# Fitting a minibinder to UPF0310 protein DCC85_03940

How can a small helical protein cover greasy side chains while also satisfying the charges and exposed backbone beside them? That is the problem posed by this site on UPF0310 protein DCC85_03940, from Bacillales, where loops mix leucines and aromatic rings with arginines. Every structure and binding outcome here is computed, not measured.

Target sequence: MIPSEKIQQTRYWIGVVSASHVKRGVQGGFAQLCHGKAAPLRRMKPGDWLIYYSPRTDLLKGEPLQAFTAIGQVEDDRVYEYPMSESFVPFRRNIRYLPCREVKIAVLLDELNLTRGKRSWGYAFRYGQVEIEEEDFLTIARSMLGDTVIPVK

Starting binder, 70 residues: LYEELAEIIVNADKKEFKSIKKFLKKMEKQELKKIENSDDDSDEKDKKINRVYDDFFSLTPLLYYRHFYQ

Co-folded model of the target and the binder:
């Protein structure tokens, strides 16, 4: 029996979250996307990669940032509710984060298929989650991780 | 402008969320139009346009997180 190499395919995602909320997620080992919706989390599978793009440092008293701020791998299948208050019960998913450096998107705009040649490249982030090509993932990841080998193939 | 809109959202009643979302879309379009009609060169317009997208995206989550800022 010859197994098909194309049955299982790793996908690569950008999530759009302020840097202060990214820091909480990294510290807690979780992702919370699109203000707590379940669907963005359910689109990802264990082994998929997630990179955070942070437009701002914080939502209320922050500043513009426009940087990639975290990178990690989806750890398991669980999409679970996490009560933050009586009126706000977002969904979360477990992520294994890697130590990384913050990278301004400006230094990659001409290198990413997602952004190069586009005047309004920020429009791609309007829904808070976007799937990206492996080539773009590798470009961002190398910038954030340096020479660390990424086992994506 | 960002700070003024963020304060409105943080102090909003939950029943106002739908109208605030509509208002934010209107304000975003107005800001983009102002940039396109300005005397700035193309590179400066591009920076401002993408800042508008980032800012208005960031305002929407405040509707859901505002109780942590009050």
């Amino acid at each position: 029996m010859i197994p098909s190499e194309k049955i299982q395919q790793t996908r690569y995602w950008i999530g759009v979250v302020s840097a202060s909320h990214v820091k909480r997620g990294v510290q807690g080992g979780f992702a919370q996307l699109c203000h707590g919706k379940a669907a963005p989390l359910r689109r990802m599978k264990p082994g998929d990669w997630l990179i955070y793009y942070s437009p701002r440092t914080d939502l209320l008293k922050g500043e513009p940032l426009q940087a990639f701020t975290a990178i990690g791998q989806v750890e398991d299948d669980r999409v679970y509710e996490y009560p933050m208050s009586e009126s706000f019960v977002p969904f979360r998913r477990n992520i294994r984060y890697l130590p990384c450096r913050e990278v301004k998107i400006a230094v990659l705009l001409d290198e990413l298929n997602l952004t190069r040649g586009k005047r309004s490249w920020g429009y791609a982030f309007r829904y808070g989650q976007v799937e990206i090509e492996e080539e773009d993932f590798l470009t961002i990841a190398r910038s954030m991780l340096g020479d660390t080998v990424i086992p994506v193939k | 402008l960002y700070e003024e809109l963020a304060e409105i959202i943080v102090n909003a009643d939950k029943k106002e969320f739908k109208s605030i979302k509509k208002f934010l879309k209107k304000m975003e379009k107005q800001e983009l139009k102002k940039i396109e009609n300005s005397d700035d060169d193309s590179d400066e317009k591009d920076k401002k346009i993408n800042r508008v997208y980032d800012d208005f995206f960031s305002l929407t989550p405040l509707l859901y997180y505002r109780h942590f800022y009050q």

The binder meets the target mainly through helix 3. Each candidate modifies the running best, initially this starting design, and is compared with it.

## 1. S58Q

Does S58Q improve binding to the target?

Prediction: No, it makes binding far worse. Ser58, in helix 3, rests against target Arg56. Glutamine also reaches target Pro55 and Leu59, but binder Tyr64 and His67 lose target Phe88. The longer side chain may nudge the helix out of place.

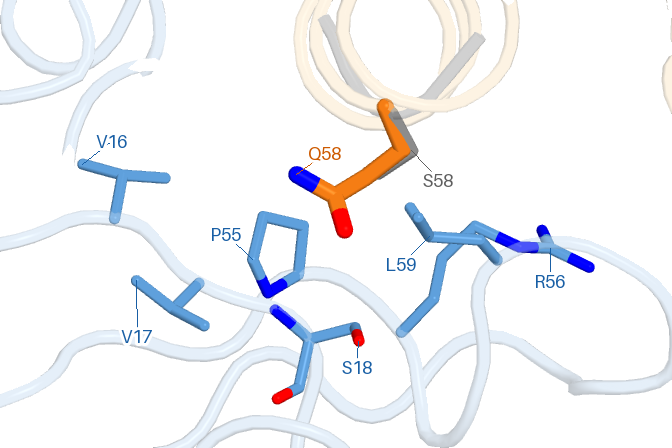
S58Q near target Pro55, Arg56 and Leu59, with the old side chain gray, the new one orange and target residues blue. Only one of the repeated predictions is pictured each time, with dashes for its possible hydrogen bonds; the text counts only contacts that most of the models share.

## 2. A6M, S58M and Y69E

Consider A6M, S58M and Y69E together. Do they raise, lower, or preserve binding?

Prediction: They lower it sharply. Met6, in helix 1, packs on target Leu60, which binder Val10 loses. Met58 spreads across target Ser18, Pro55, Arg56 and Leu59. Near the end of helix 3, Glu69 trades tyrosine's contacts with target Asp58, Leu59 and Leu60 for a hydrogen bond to His21 and a salt bridge to Arg24. Length at 58 is again suspect, though not isolated.

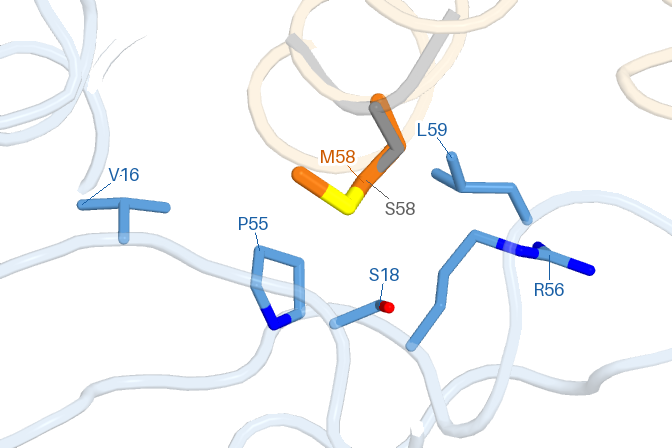
S58M beside target Ser18, Pro55, Arg56 and Leu59.

## 3. Y69H

Does Y69H cost us anything in binding?

Prediction: Yes, a great deal. Tyr69 hydrogen-bonds to target Asp58 and covers Leu59 and Leu60. The smaller, more polar histidine lies against target Phe88 instead, while binder Tyr64 and His67 lose that ring. The rearrangement apparently fails to repay what is lost.

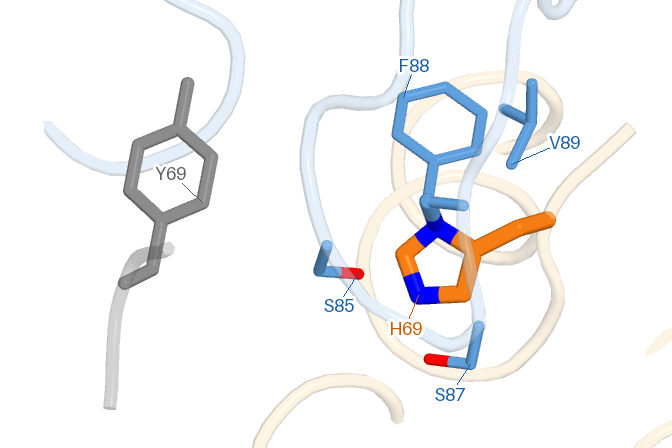
Y69H near target Ser87 and Phe88, with the old binder laid onto the new pose.

## 4. E7A and R51Q

Do E7A and R51Q reduce affinity for the target?

Prediction: Yes, affinity seems to fall steeply. Glu7, in helix 1, only grazes target Leu60, while Arg51, in helix 3, packs on target Pro64. The candidate has no reliable bound structure, and those modest contacts do not explain why.

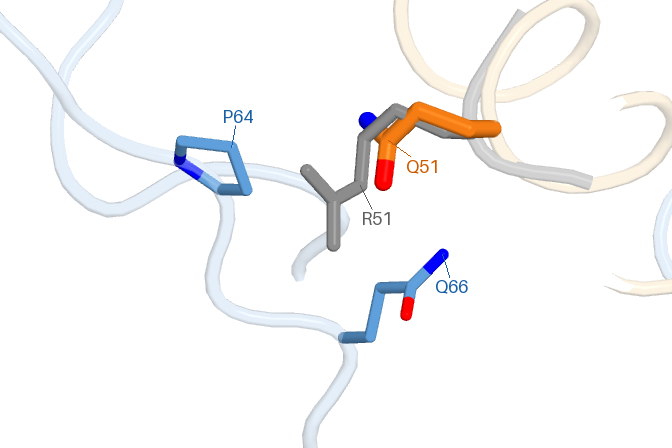
R51Q beside target Pro64 and Gln66.

## 5. D46Y, D54Y and F68W

Is binding impaired by D46Y, D54Y and F68W?

Prediction: Yes, severely, and its placement becomes uncertain. In helix 3, Asp46 pairs with target Arg119, Asp54 hydrogen-bonds to target Tyr53 and Gln66, and Phe68 lies on target Met84. The substitutions remove the charge pairing and enlarge every side chain involved, so either lost attraction or crowding could be responsible.

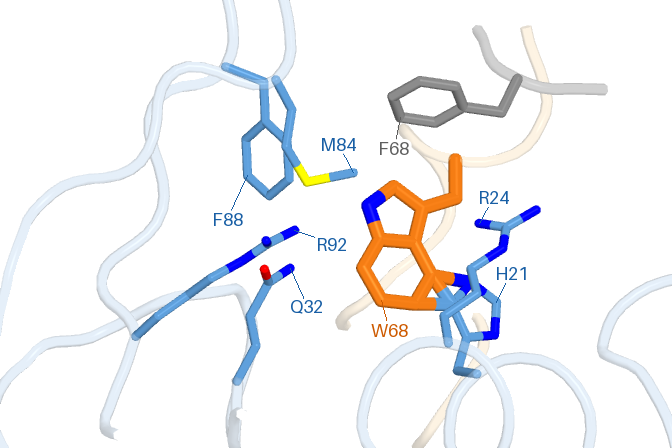
F68W near target Met84 and Phe88.

## 6. E36Y, Y65S and Y69W

Do E36Y, Y65S and Y69W improve binding?

Prediction: No, binding is much worse, with no dependable docking arrangement. Glu36, in helix 2, forms a salt bridge with target Arg119 that tyrosine cannot make. Serine is too small to reproduce the packing of helix 3's Tyr65 on target His21, His35, Leu59 and Phe88, and Trp69 lacks the hydroxyl that can bond to target Asp58. Any of these could contribute.

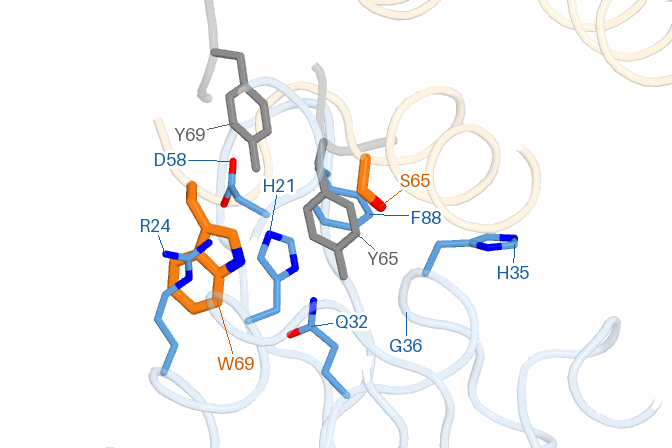
Y69W and Y65S near target His21, His35, Asp58 and Phe88, with the variant laid onto the earlier design's pose.

## 7. F57W, Y65F and F68R

Consider F57W, Y65F and F68R. Do they raise, lower, or preserve binding?

Prediction: They lower it greatly. In helix 3, Trp57 keeps phenylalanine's contacts with target Val16, Arg126 and Gly128 and adds Tyr127. However, Phe65 loses tyrosine's packing and hydrogen bond to target Gln32, and Arg68 leaves target Met84, merely brushing Ser87 and Phe88. The helix end seems to loosen, with no single substitution clearly responsible.

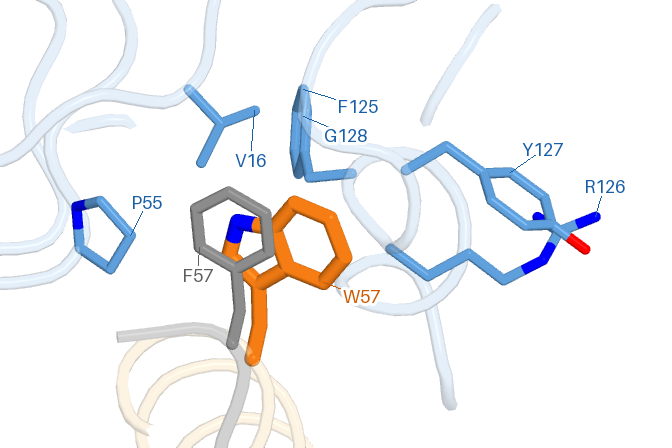
F57W among target Val16, Arg126, Tyr127 and Gly128.

## 8. D39S and T60I

Do D39S and T60I cost us anything in binding?

Prediction: No, they gain binding, and this candidate becomes the running best. Loop position 39 has no lasting target contact before or after, and Ile60, in helix 3, gives up threonine's faint touch on target His35. Elsewhere, binder Tyr53 gains target Ser120 and binder Leu62 gains target Leu60. The benefit may be indirect, through how the helix sits.

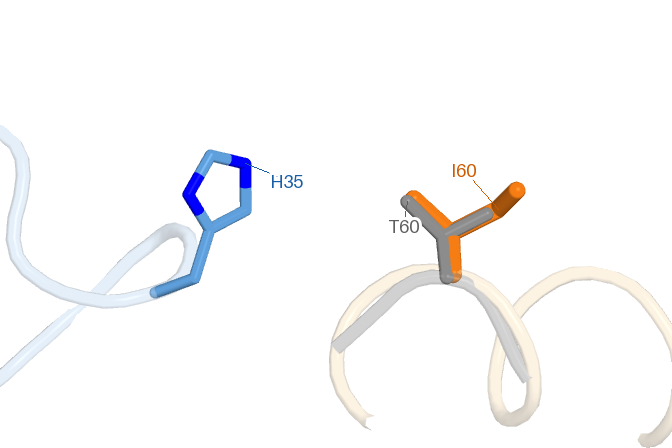
T60I near target His35.

## 9. E36D and Y53K

Do E36D and Y53K reduce affinity?

Prediction: Yes, affinity seems to drop heavily, and no convincing complex emerges. Aspartate shortens the acid that reaches target Arg119. Lysine replaces a helix 3 ring lying on target Ser120, Gly122 and Tyr123, and brings positive charge toward an arginine-bearing stretch. Either could hurt.

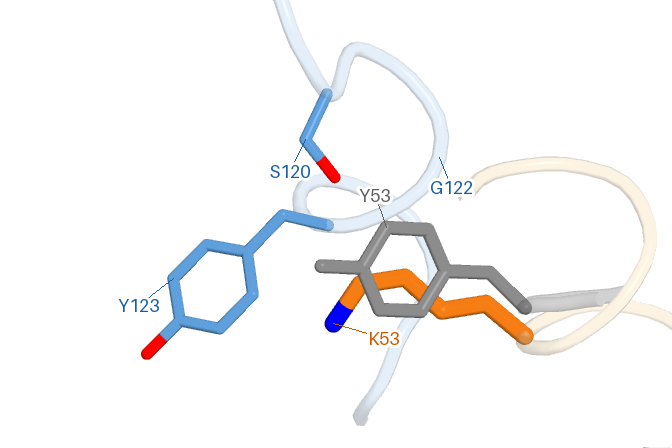
Y53K beside target Ser120, Gly122 and Tyr123.

## 10. Y64E

Is binding impaired by Y64E?

Prediction: Yes, it is impaired. Both side chains pack from helix 3 on target His35, and binder Arg51 even gains a hydrogen bond to target Gln66. The contacts alone do not explain the loss, though a broad aromatic face may suit histidine better than glutamate does.

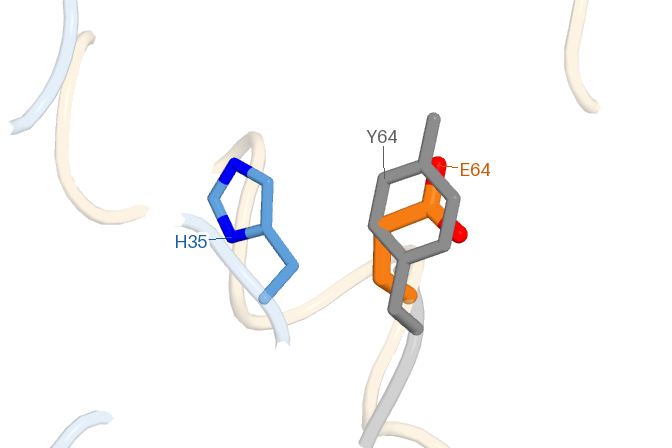
Y64E against target His35.

## 11. P61A

Does P61A improve binding?

Prediction: Yes, and it joins the running best. Alanine keeps proline's packing on target Leu59. Binder Tyr69 gains target Met84, while binder Tyr65 loses target Gln32 and Phe88. Alanine restores a backbone NH within helix 3, so better helix geometry is a plausible cause.

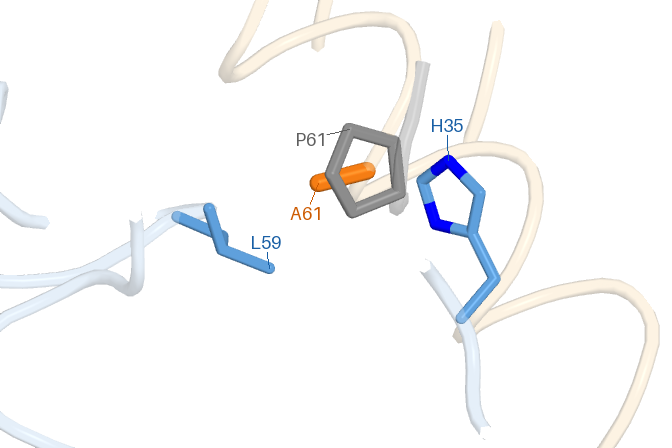
P61A near target His35 and Leu59.

## 12. D54G, F68N and Y69M

Consider D54G, F68N and Y69M. Do they raise, lower, or preserve binding?

Prediction: They raise it, and all are carried forward. Gly54 gives up aspartate's hydrogen bonds to target Tyr53 and Gln66, while binder Asn50 gains a backbone hydrogen bond with Gln66. Asn68 keeps phenylalanine's contact with target Phe88 and adds a backbone hydrogen bond with Ser87. Position 69, by now resting on target Met84, moves as methionine to Ser85 and Phe88. Smaller or more flexible side chains may let the helix settle, but the credit belongs to the set.

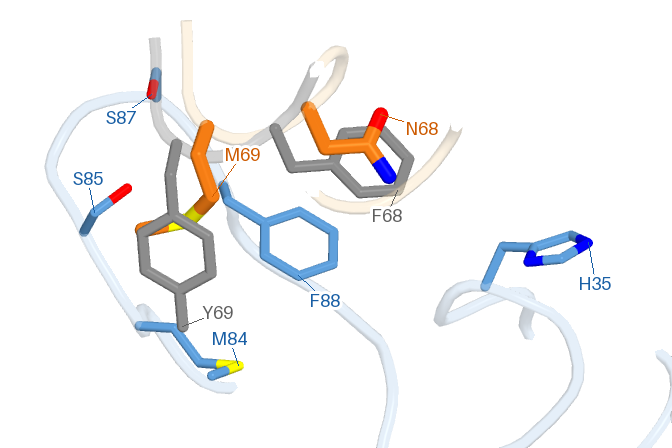
F68N and Y69M near target Met84, Ser85, Ser87 and Phe88.

## 13. S58D

Does S58D cost us anything in binding?

Prediction: No cost; binding holds about level, and the running best keeps serine. Aspartate retains target Arg56, hydrogen-bonds to its backbone and adds packing on Pro55 and Leu59. A short polar residue seems tolerated, although its extra contacts bring no clear gain.

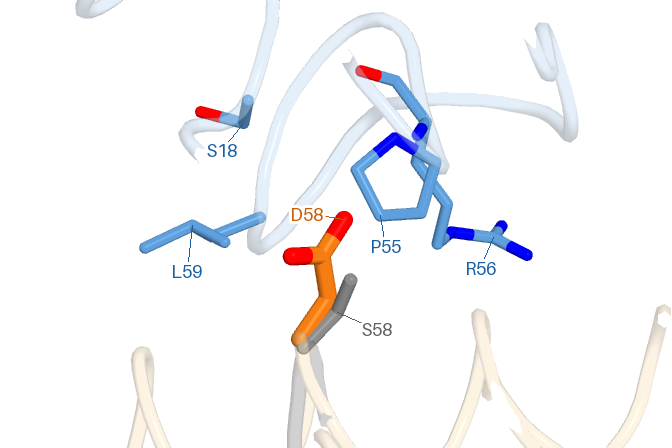
S58D beside target Pro55, Arg56 and Leu59.

## 14. A61V and Y64P

Do A61V and Y64P reduce affinity?

Prediction: Yes, affinity seems to decrease substantially. Val61 adds target His35 to alanine's Leu59 contact, and Pro64 still touches His35. Yet binder Val10 and Leu62 lose target Leu60 and Leu59, respectively. Proline may distort helix 3, though branched valine could also fit poorly.

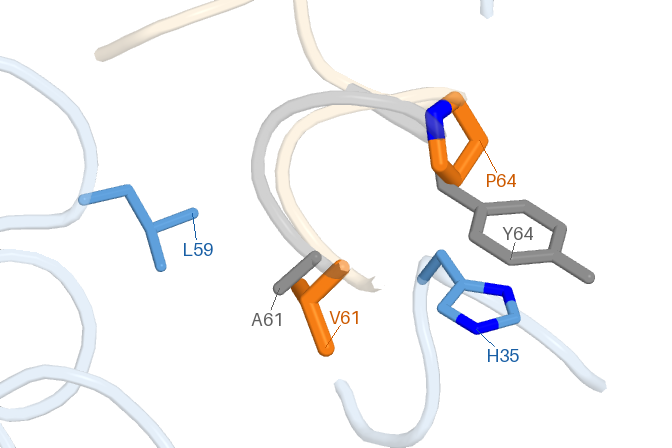
A61V and Y64P beside target His35 and Leu59.

## 15. S58P and Q70M

Is binding impaired by S58P and Q70M?

Prediction: Yes, it is weakened. Pro58 adds target Pro55 to the Arg56 contact, while terminal position 70 skims target Ser87 either way. Binder Tyr65 packs more widely, but binder Val10 loses target Leu60 and binder Tyr53 loses target Ser120. Proline within the helix is the likelier cause, though it is not tested alone.

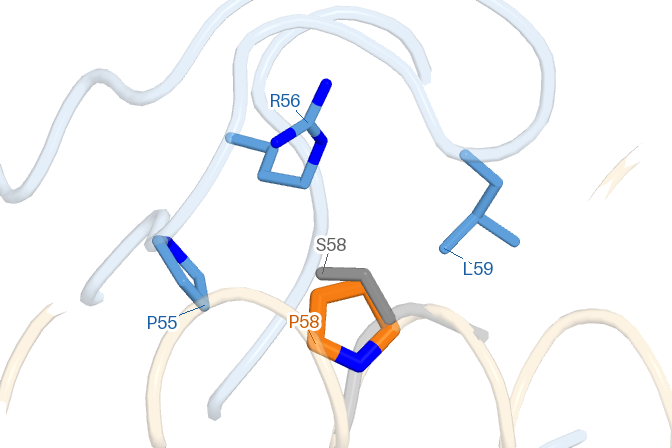
S58P near target Pro55, Arg56 and Leu59.

## 16. Y65F

Does Y65F improve binding?

Prediction: No, it is roughly neutral, so tyrosine stays. By now Tyr65 only grazes target His21, and phenylalanine packs on target Phe88 instead. The hydroxyl appears dispensable in this setting.

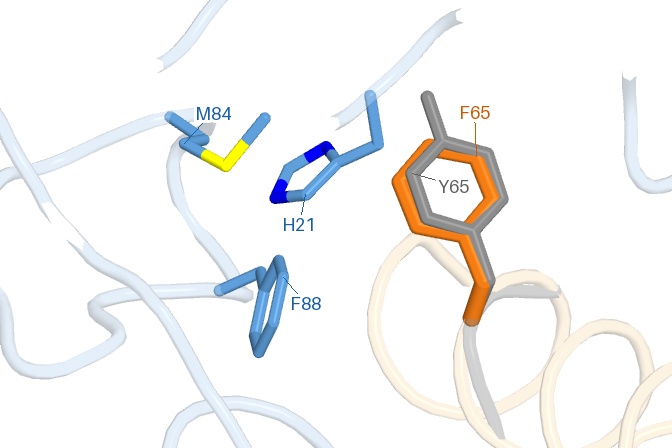
Y65F near target His21 and Phe88.

## What this target wants

The best design overall is candidate 12, carrying D39S, D54G, T60I, P61A, F68N and Y69M. It is predicted to bind far better than the start, with a confidently modelled interface.

Final binder: LYEELAEIIVNADKKEFKSIKKFLKKMEKQELKKIENSSDDSDEKDKKINRVYGDFFSLIALLYYRHNMQ

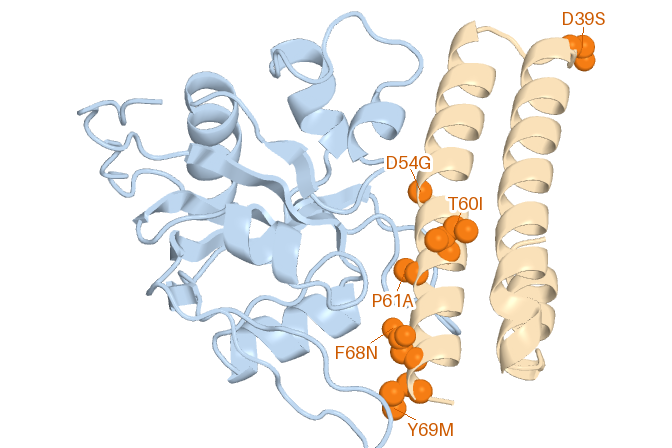
The whole final complex, with the target pale blue, the binder pale orange and side chains that differ from the start as orange spheres.

The predictions favor acids at binder positions 36, 46 and 55, facing target Arg119 and Arg56, and Asn50 bonding to the target backbone at Arg119, Trp121 and Gly122. Aromatic binder residues cover other patches: Tyr53 on target Gly122 and Tyr123, Phe57 on target Val16 and Arg126, and Tyr64 on target His35. Binder Tyr2, Val10, Ala61 and Leu62 supply nonpolar packing for target Leu59 and Leu60. Most of these roles are inferred from retained contacts rather than isolated substitutions.

The models also favor a short polar residue at 58, alanine over proline at 61, and Gly54 combined with Asn68 and Met69, the latter pair meeting target Phe88. The predictions argue against long side chains at 58, glutamate at 64, prolines within helix 3, and assuming that extra contacts will raise predicted affinity.